# Designing a nanobody against a mosquito SWIM-type domain protein

The target is a SWIM-type domain-containing protein from Culicinae, possibly one domain of it: MSSDYFVFYDTIDSLLERIQLSARSSNSGTKELPKEHLLELESLFGRALLNRTLELVYGKKPIKLYRTPDCVGQLYEVPGTDFAVVYKIFPGINYCTCKSYRFWVLQQRHQALCKHILATRLAPLVNRVCEESISPQAYLEVKAALIKERLRPATSEDSGTAGEGTSRQQP

The starting nanobody: QLQLVESGGGLVQAGGSLRLSCTASGSSYDMGWFRQGPGKEREFVAVIRRSGGETYYVDSVKGRFTISRDNAKNTLYLQMNSLKSEDTAVYYCAALLILDVRNPSYWGKGTRVTVSS

Modelled complex:
């Protein structure tokens, strides 16, 4: 596991760096990736994952990047299928609360990342990120909650009731 | 711990209006309203983003209900117009720390709305 993921992530970072340099050399703000880069991405991630990711990147619902005032804290929001569901992705942390991440990445180990995480890597390359501010307090609260959820054991007893502790505080 | 306190429920005639309020005791969150009708499962009604700029509704209330928030007062509102008997439910305020309307992080006690005839 660790060696495969280490080499794979280095390959991803190298490809993305090359794409970023190529996009900056174009004479207008890049809105699409060149075909050769799309083929490289397809080879690395597979057609299905890449296509679903590009649907997020170019969709009507914006991918947002929140920054704290000192620009140290950063947090992505990626829309789900319904705007009533969004996913919080911290740069540098390979974790998402979506069912695809839990099933395909954690349990089946068939993917290195989910479309939501990949979208946070691709959207900046094509200038499809909407930046907003977040207070340091709100940033830390979201980060603490995500770290707590990441550290919970992933078990079949818990998978279908991720909000069990929160929903059980109801009347 | 975050506390959510709803108010504004009551008895109203079909076609009437009510405004629900929810006061939060802590930091601003993405917030929403849910409801549980007699013999039904709890269902999503509406959510509003922390910024107040984006709102989402279940189809059955679109055009009749309006969610809004006042971040200075940490207060969430639900304006319910053109009420129908099927809107009868206990309405719950909810806060979403990790945004997923299927699994809210905090819940209020609920406020009962009854729509007659």
């Amino acid at each position: 596991m660790s060696s495969d993921y280490f080499v794979f992530y280095d390959t991803i970072d190298s490809l993305l760096e090359r794409i970023q340099l190529s996009a900056r050399s174009s004479n207008s703000g890049t809105k699409e990736l060149p075909k050769e880069h799309l083929l490289e991405l397809e080879s690395l991630f597979g057609r299905a994952l890449l296509n679903r990711t590009l649907e997020l990147v170019y969709g009507k619902k914006p991918i947002k990047l929140y920054r704290t005032p000192d620009c140290v804290g950063q947090l992505y929001e990626v829309p789900g299928t319904d705007f009533a569901v969004v996913y919080k992705i911290f740069p540098g942390i390979n974790y998402c609360t979506c069912k695809s991440y839990r099933f395909w990445v954690l349990q089946q180990r068939h993917q290195a990342l989910c479309k939501h995480i990949l979208a946070t890597r691709l959207a900046p390359l094509v200038n499809r990120v909407c930046e907003e501010s977040i207070s340091p307090q709100a940033y830390l609260e979201v980060k603490a909650a995500l770290i707590k959820e990441r550290l919970r054991p992933a078990t079949s007893e818990d998978s279908g009731t991720a909000g069990e502790g929160t929903s059980r505080q109801q009347p | 711990q975050l506390q959510l306190v709803e108010s504004g429920g009551g008895l109203v005639q079909a076609g009437g209006s009510l405004r629900l309020s929810c006061t939060a005791s802590g930091s601003s969150y993405d917030m929403g309203w849910f409801r549980q009708g007699p013999g039904k499962e709890r269902e999503f009604v509406a959510v509003i983003r922390r910024s107040g700029g984006e709102t989402y509704y279940v189809d059955s209330v679109k055009g009749r209900f309006t969610i809004s928030r006042d971040n200075a007062k940490n207060t969430l509102y639900l304006q319910m117009n053109s009420l129908k008997s099927e809107d009868t439910a206990v309405y719950y305020c909810a806060a979403l720390l990790i945004l997923d309307v299927r699994n809210p992080s905090y819940w209020g006690k609920g406020t009962r709305v009854t729509v007659s005839s």

The target site spans a helix (Gln137 to Glu149), a loop running into a strand (Phe83 to Lys88), and nearby residues including Lys64, Tyr66 and Glu132 to Ser135. Numbering is sequential along each chain, without an antibody scheme.

All structures, and every judgment that binding rises, falls or holds, are computed rather than measured. Each variant is compared with its parent, the best design so far.

## Arg50→Gln and Leu99→His

These replacements lie in binding loops CDR2 and CDR3. The starting nanobody cannot be placed reliably, so its contacts are unknown. Does this variant lose or gain affinity?

Prediction: Neither. His99 packs against target Val85 and Val86 and hydrogen-bonds with the Phe83 and Val86 backbones, while Gln50 finds no steady partner. These contacts bring no evident advantage.

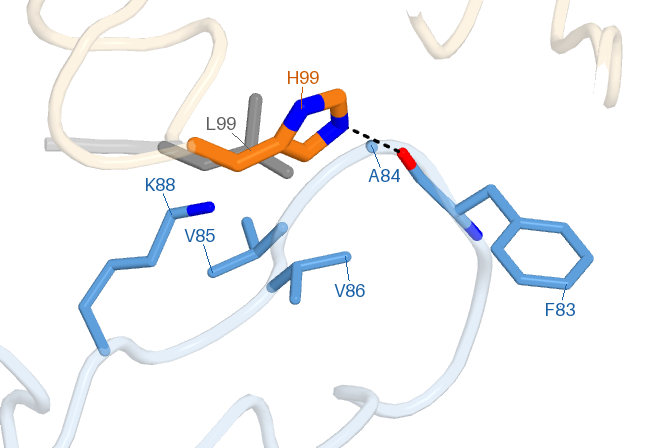
Leu99→His beside target Phe83 to Val86, with the old side chain gray, the new orange and the target blue. The close-ups each come from a single predicted structure, whose polar contacts are dashed; the description keeps to bonds found in a majority of the models.

## Tyr56→Phe

Does removing this hydroxyl at the end of CDR2 undermine the parent?

Prediction: No, the variant keeps pace. Its placement remains uncertain, leaving no contacts to interpret.

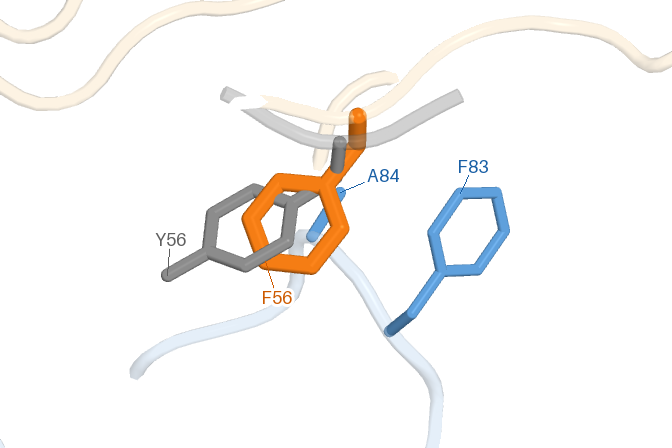
Tyr56→Phe with target Phe83 and Ala84.

## Val47→Thr

A polar side chain replaces a similarly sized hydrophobic one at the base of CDR2. Is affinity gained or lost?

Prediction: Affinity falls. Without a reliable pose, the cause is unclear.

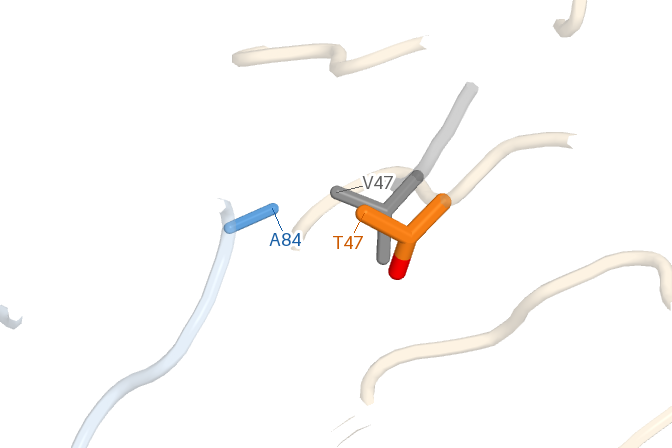
Val47→Thr with target Ala84.

## Tyr56→Phe and Asp100→Ile

Is binding diminished when CDR2 loses a hydroxyl and CDR3 a negative charge?

Prediction: Yes, it is diminished. No dependable contacts emerge, but Phe56 alone is neutral, so suspicion falls on Ile100.

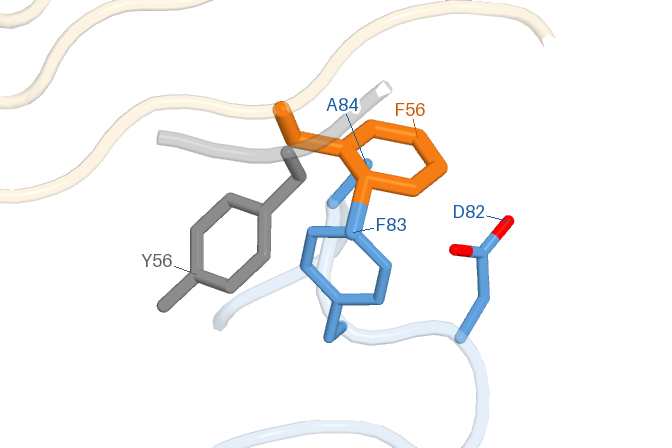
Tyr56→Phe with target Asp82, Phe83 and Ala84.

## Glu54→Gln and Leu99→Pro

Should we expect a boost from removing a CDR2 charge and stiffening CDR3?

Prediction: No, expect a decline. Proline cannot donate a backbone hydrogen bond, which might matter, but the pose is uncertain and neither replacement is tested alone.

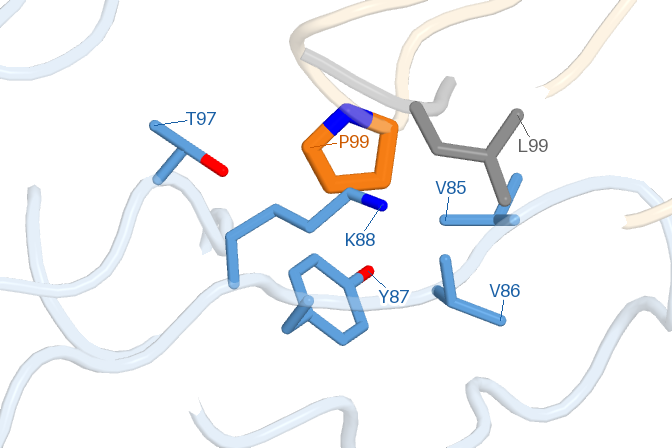
Leu99→Pro with target Val85 to Lys88.

## Ile98→Leu and Leu99→Gly

One CDR3 side chain changes its branching and the next disappears. Does affinity fall or rise?

Prediction: It rises, and this variant becomes the parent. Leu98 rests against Ala145, Leu146 and Glu149 on the target helix, while Gly99 forms a backbone hydrogen bond with target Val86. Glycine may let the loop approach the strand, though this variant cannot separate the two contributions.

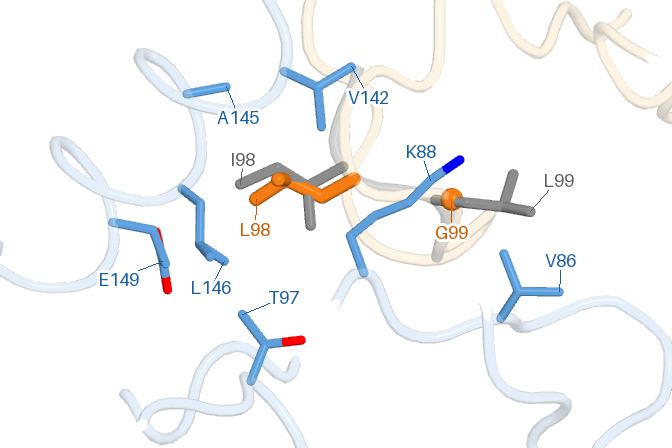
Ile98→Leu and Leu99→Gly with target Val86, Ala145, Leu146 and Glu149.

## Arg49→Lys

In CDR2, Arg49 hydrogen-bonds to the target's Ala84 backbone and lies against Val86. Does lysine undermine this arrangement?

Prediction: Yes, binding suffers. Lys49 only grazes Val86, and the pose shifts, losing contacts that include binder Asp30's salt bridge to target Lys88. Arginine's reach and hydrogen-bonding geometry probably matter beyond its charge.

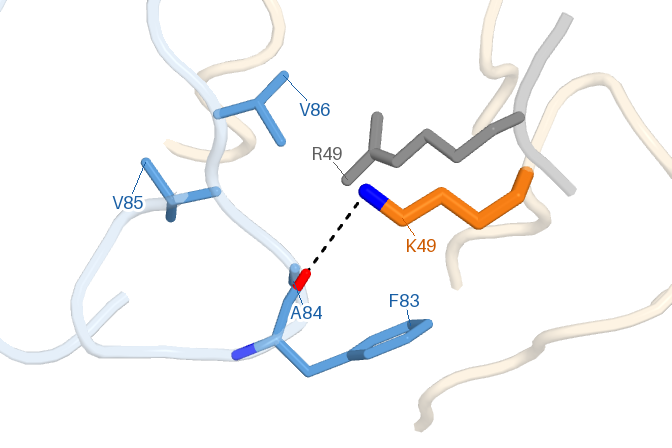
Arg49→Lys with target Phe83 to Val86.

## Arg50→Trp and Tyr56→Val

Arg50 leans on target Ile134, and Tyr56 on target Phe83. Does replacing both gain or lose affinity?

Prediction: It gains affinity, and both replacements carry forward. Trp50 brushes target Tyr66 and Ser133, while Val56 keeps the Phe83 contact. The pose shifts: binder Ser28 hydrogen-bonds to the target's Ser135 backbone, Tyr29 meets target Ala138, and Ser51 trades a hydrogen bond with target Tyr66 for one with Lys64. This repositioning may explain the gain.

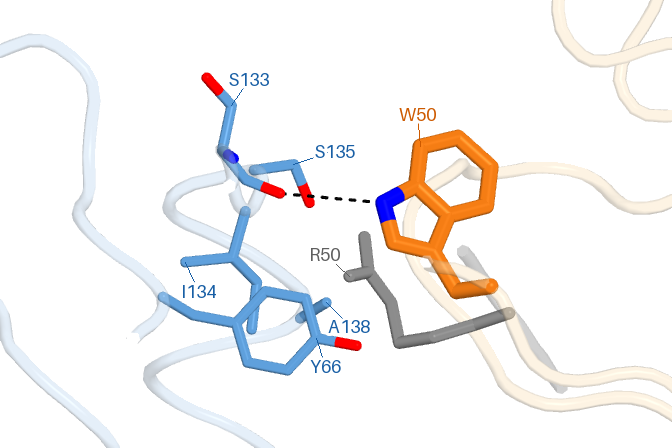
Arg50→Trp with target Tyr66 and Ser133 to Ser135.

## Gly52→Pro

Gly52 in CDR2 only skims target Lys64. Is binding diminished with rigid proline here?

Prediction: No, it is undiminished, and the parent stays. Pro52 also skims Lys64, while binder Ser51 exchanges packing there for a backbone hydrogen bond to target Tyr66. These changes may cancel out.

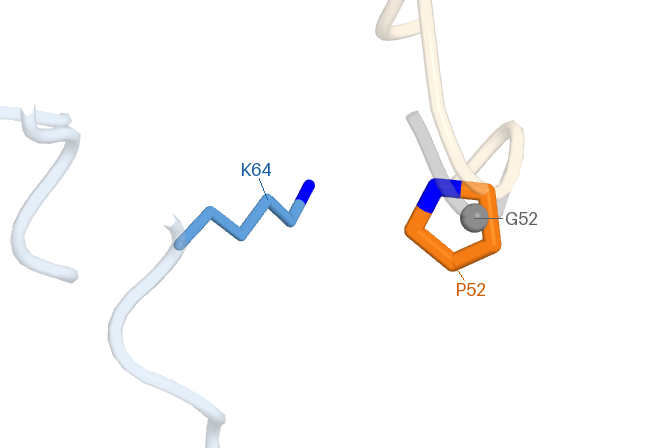
Gly52→Pro with target Lys64.

## Leu97→Tyr and Leu98→Ile

On the target helix, binder Leu97 covers Glu141, Val142 and Ala145, and binder Leu98 covers Ala145 and Leu146. Should these replacements boost binding?

Prediction: No, expect a steep decline. Ile98 keeps its partners and adds target Thr97. Tyr97 gives up leucine's packing and hydrogen-bonds to target Glu141, which loses its bond to binder Tyr29. Poorer hydrophobic fit and competition for Glu141 are plausible causes, though Ile98 may contribute.

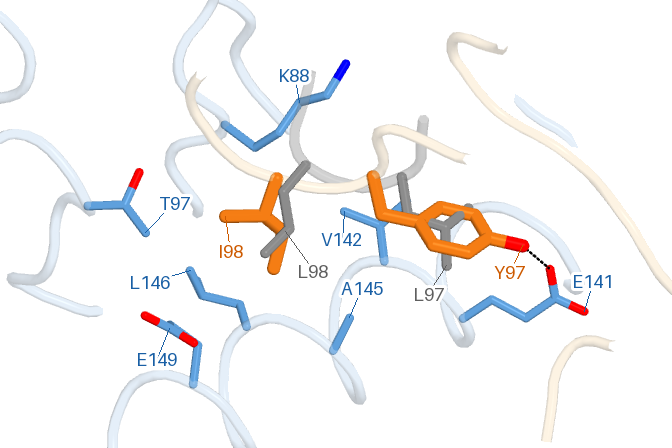
Leu97→Tyr and Leu98→Ile with target Glu141, Val142, Ala145 and Leu146.

## Trp50→Arg and Gly99→Phe

Trp50 lightly touches target Tyr66 and Ser133, and Gly99 pairs with the target's Val86 backbone. Does this variant lose or gain affinity?

Prediction: It loses a great deal. Arg50 has no stable contact, while Phe99 keeps the backbone bond and presses against target Ala84 and Val86. The pose shifts, breaking binder Asp30's salt bridge and bringing binder Arg49 near the like-charged target Lys64. Either replacement could drive this displacement.

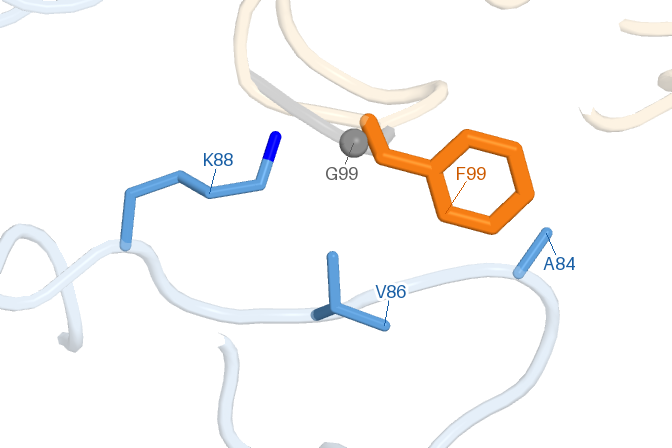
Gly99→Phe with target Ala84, Val86 and Lys88.

## Gly99→Leu

Gly99 touches target Val86 through its backbone. Does restoring the original leucine undermine the parent?

Prediction: Yes, severely. Leu99 packs against Val86 but loses the hydrogen bond, and binder Arg49 and Val101 lose contacts with target Ala84. This single replacement suggests that glycine's small size or flexibility lets CDR3 seat closely.

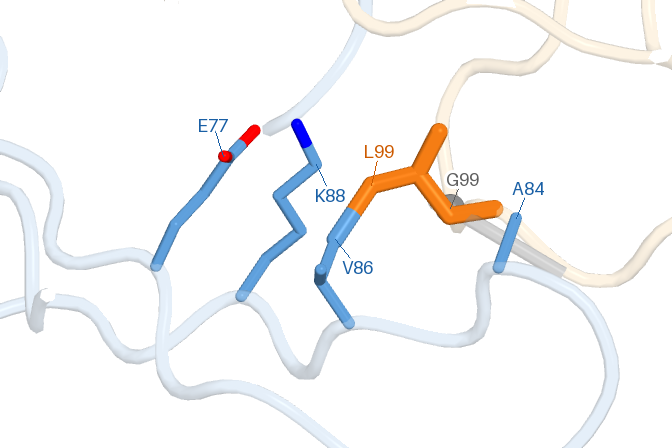
Gly99→Leu with target Glu77, Ala84, Val86 and Lys88.

## Ser51→Tyr and Gly52→Ser

Ser51 nestles among target Lys64, Tyr66 and Glu132, hydrogen-bonding with Lys64 and Glu132, while Gly52 grazes Lys64. Does enlarging both gain or lose affinity?

Prediction: It loses affinity. Tyr51 lies against target Tyr66 and Ile134 without either hydrogen bond, and Ser52 still grazes Lys64. Tyrosine may be too large for serine's polar niche, although its effect is not isolated.

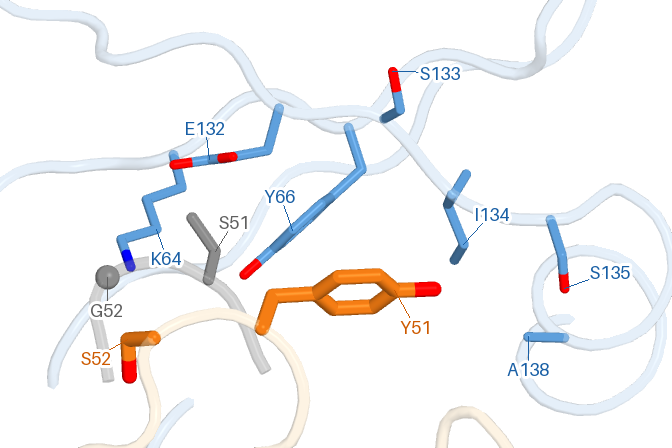
Ser51→Tyr and Gly52→Ser with target Lys64, Tyr66, Glu132 and Ile134.

## Ser27→Asn

The backbone of Ser27, in CDR1, hydrogen-bonds to target Ser135. Is binding diminished with asparagine?

Prediction: No, it is enhanced, and Asn27 joins the parent. The backbone bond persists, and binder Arg49 gains a hydrogen bond to the target's Phe83 backbone. The benefit may be indirect, since local contacts do not explain it.

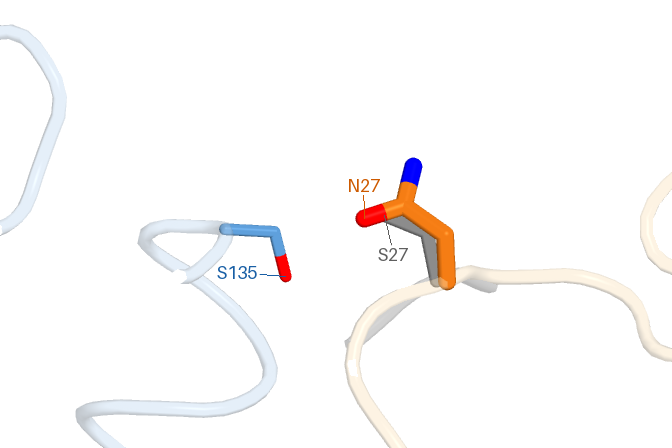
Ser27→Asn with target Ser135.

## Gly99→Phe

Gly99 still pairs with target Val86. Should we expect phenylalanine alone to boost binding?

Prediction: No, a decline is likely. Phe99 contacts target Ala84 and Val86 but loses the backbone bond. The pose shifts, and binder Glu54's salt bridge to target Lys64 breaks. Bulk here again seems to unseat the nanobody.

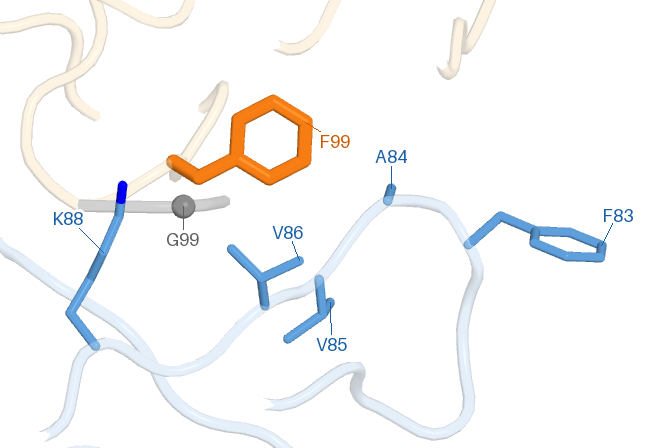
Gly99→Phe with target Phe83 to Val86 and Lys88.

## Tyr29→Val

In CDR1, Tyr29 rests on target Ala138 and Glu141 and hydrogen-bonds to the latter. Does valine lower or raise affinity?

Prediction: It lowers affinity. Val29 makes no lasting contact, and binder Ser28 loses its hold on target Ile134 and Ser135. Valine probably fails to replace tyrosine's reach and hydroxyl.

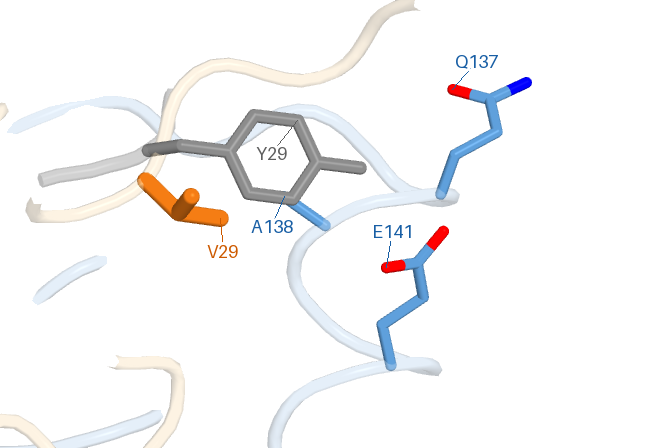
Tyr29→Val with target Gln137, Ala138 and Glu141.

## What this target wants from a binder

The best design carries Ser27→Asn, Arg50→Trp, Tyr56→Val, Ile98→Leu and Leu99→Gly. It has a confidently modelled interface and is predicted to bind far better than the start.

Its sequence: QLQLVESGGGLVQAGGSLRLSCTASGNSYDMGWFRQGPGKEREFVAVIRWSGGETVYVDSVKGRFTISRDNAKNTLYLQMNSLKSEDTAVYYCAALLLGDVRNPSYWGKGTRVTVSS

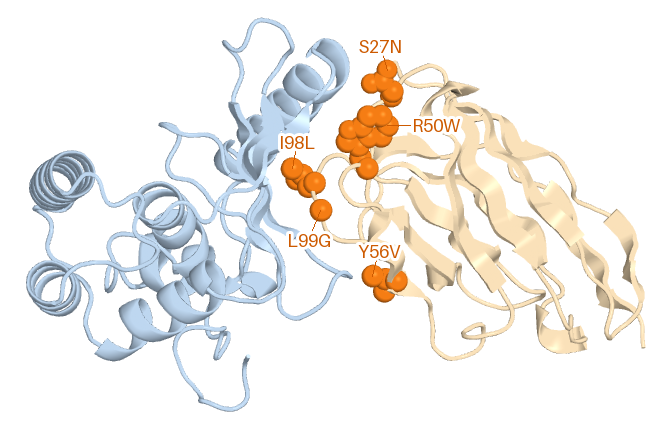
The final complex, with the target pale blue, the binder pale orange and side chains that differ from the start as orange spheres.

Along target Phe83 to Val86, the predictions favor close backbone pairing through binder Gly99 and Val101, supported by arginine at 49 and a hydrophobic residue at 56. Against the target helix, they favor leucines at binder positions 97 and 98, plus a tyrosine at 29 that reaches target Glu141.

Around these contacts, the preferred binder keeps small, polar Ser51 beside target Glu132, Trp50 against target Tyr66, and Asn27 and Ser28 at target Ser135. Its acidic Asp30 and Glu54 pair with target Lys88 and Lys64, respectively.

The predictions most directly discourage bulk at binder position 99, lysine at 49 and valine at 29. Tyrosine at 51 or 97 also looks unfavorable, though that evidence comes only from paired replacements.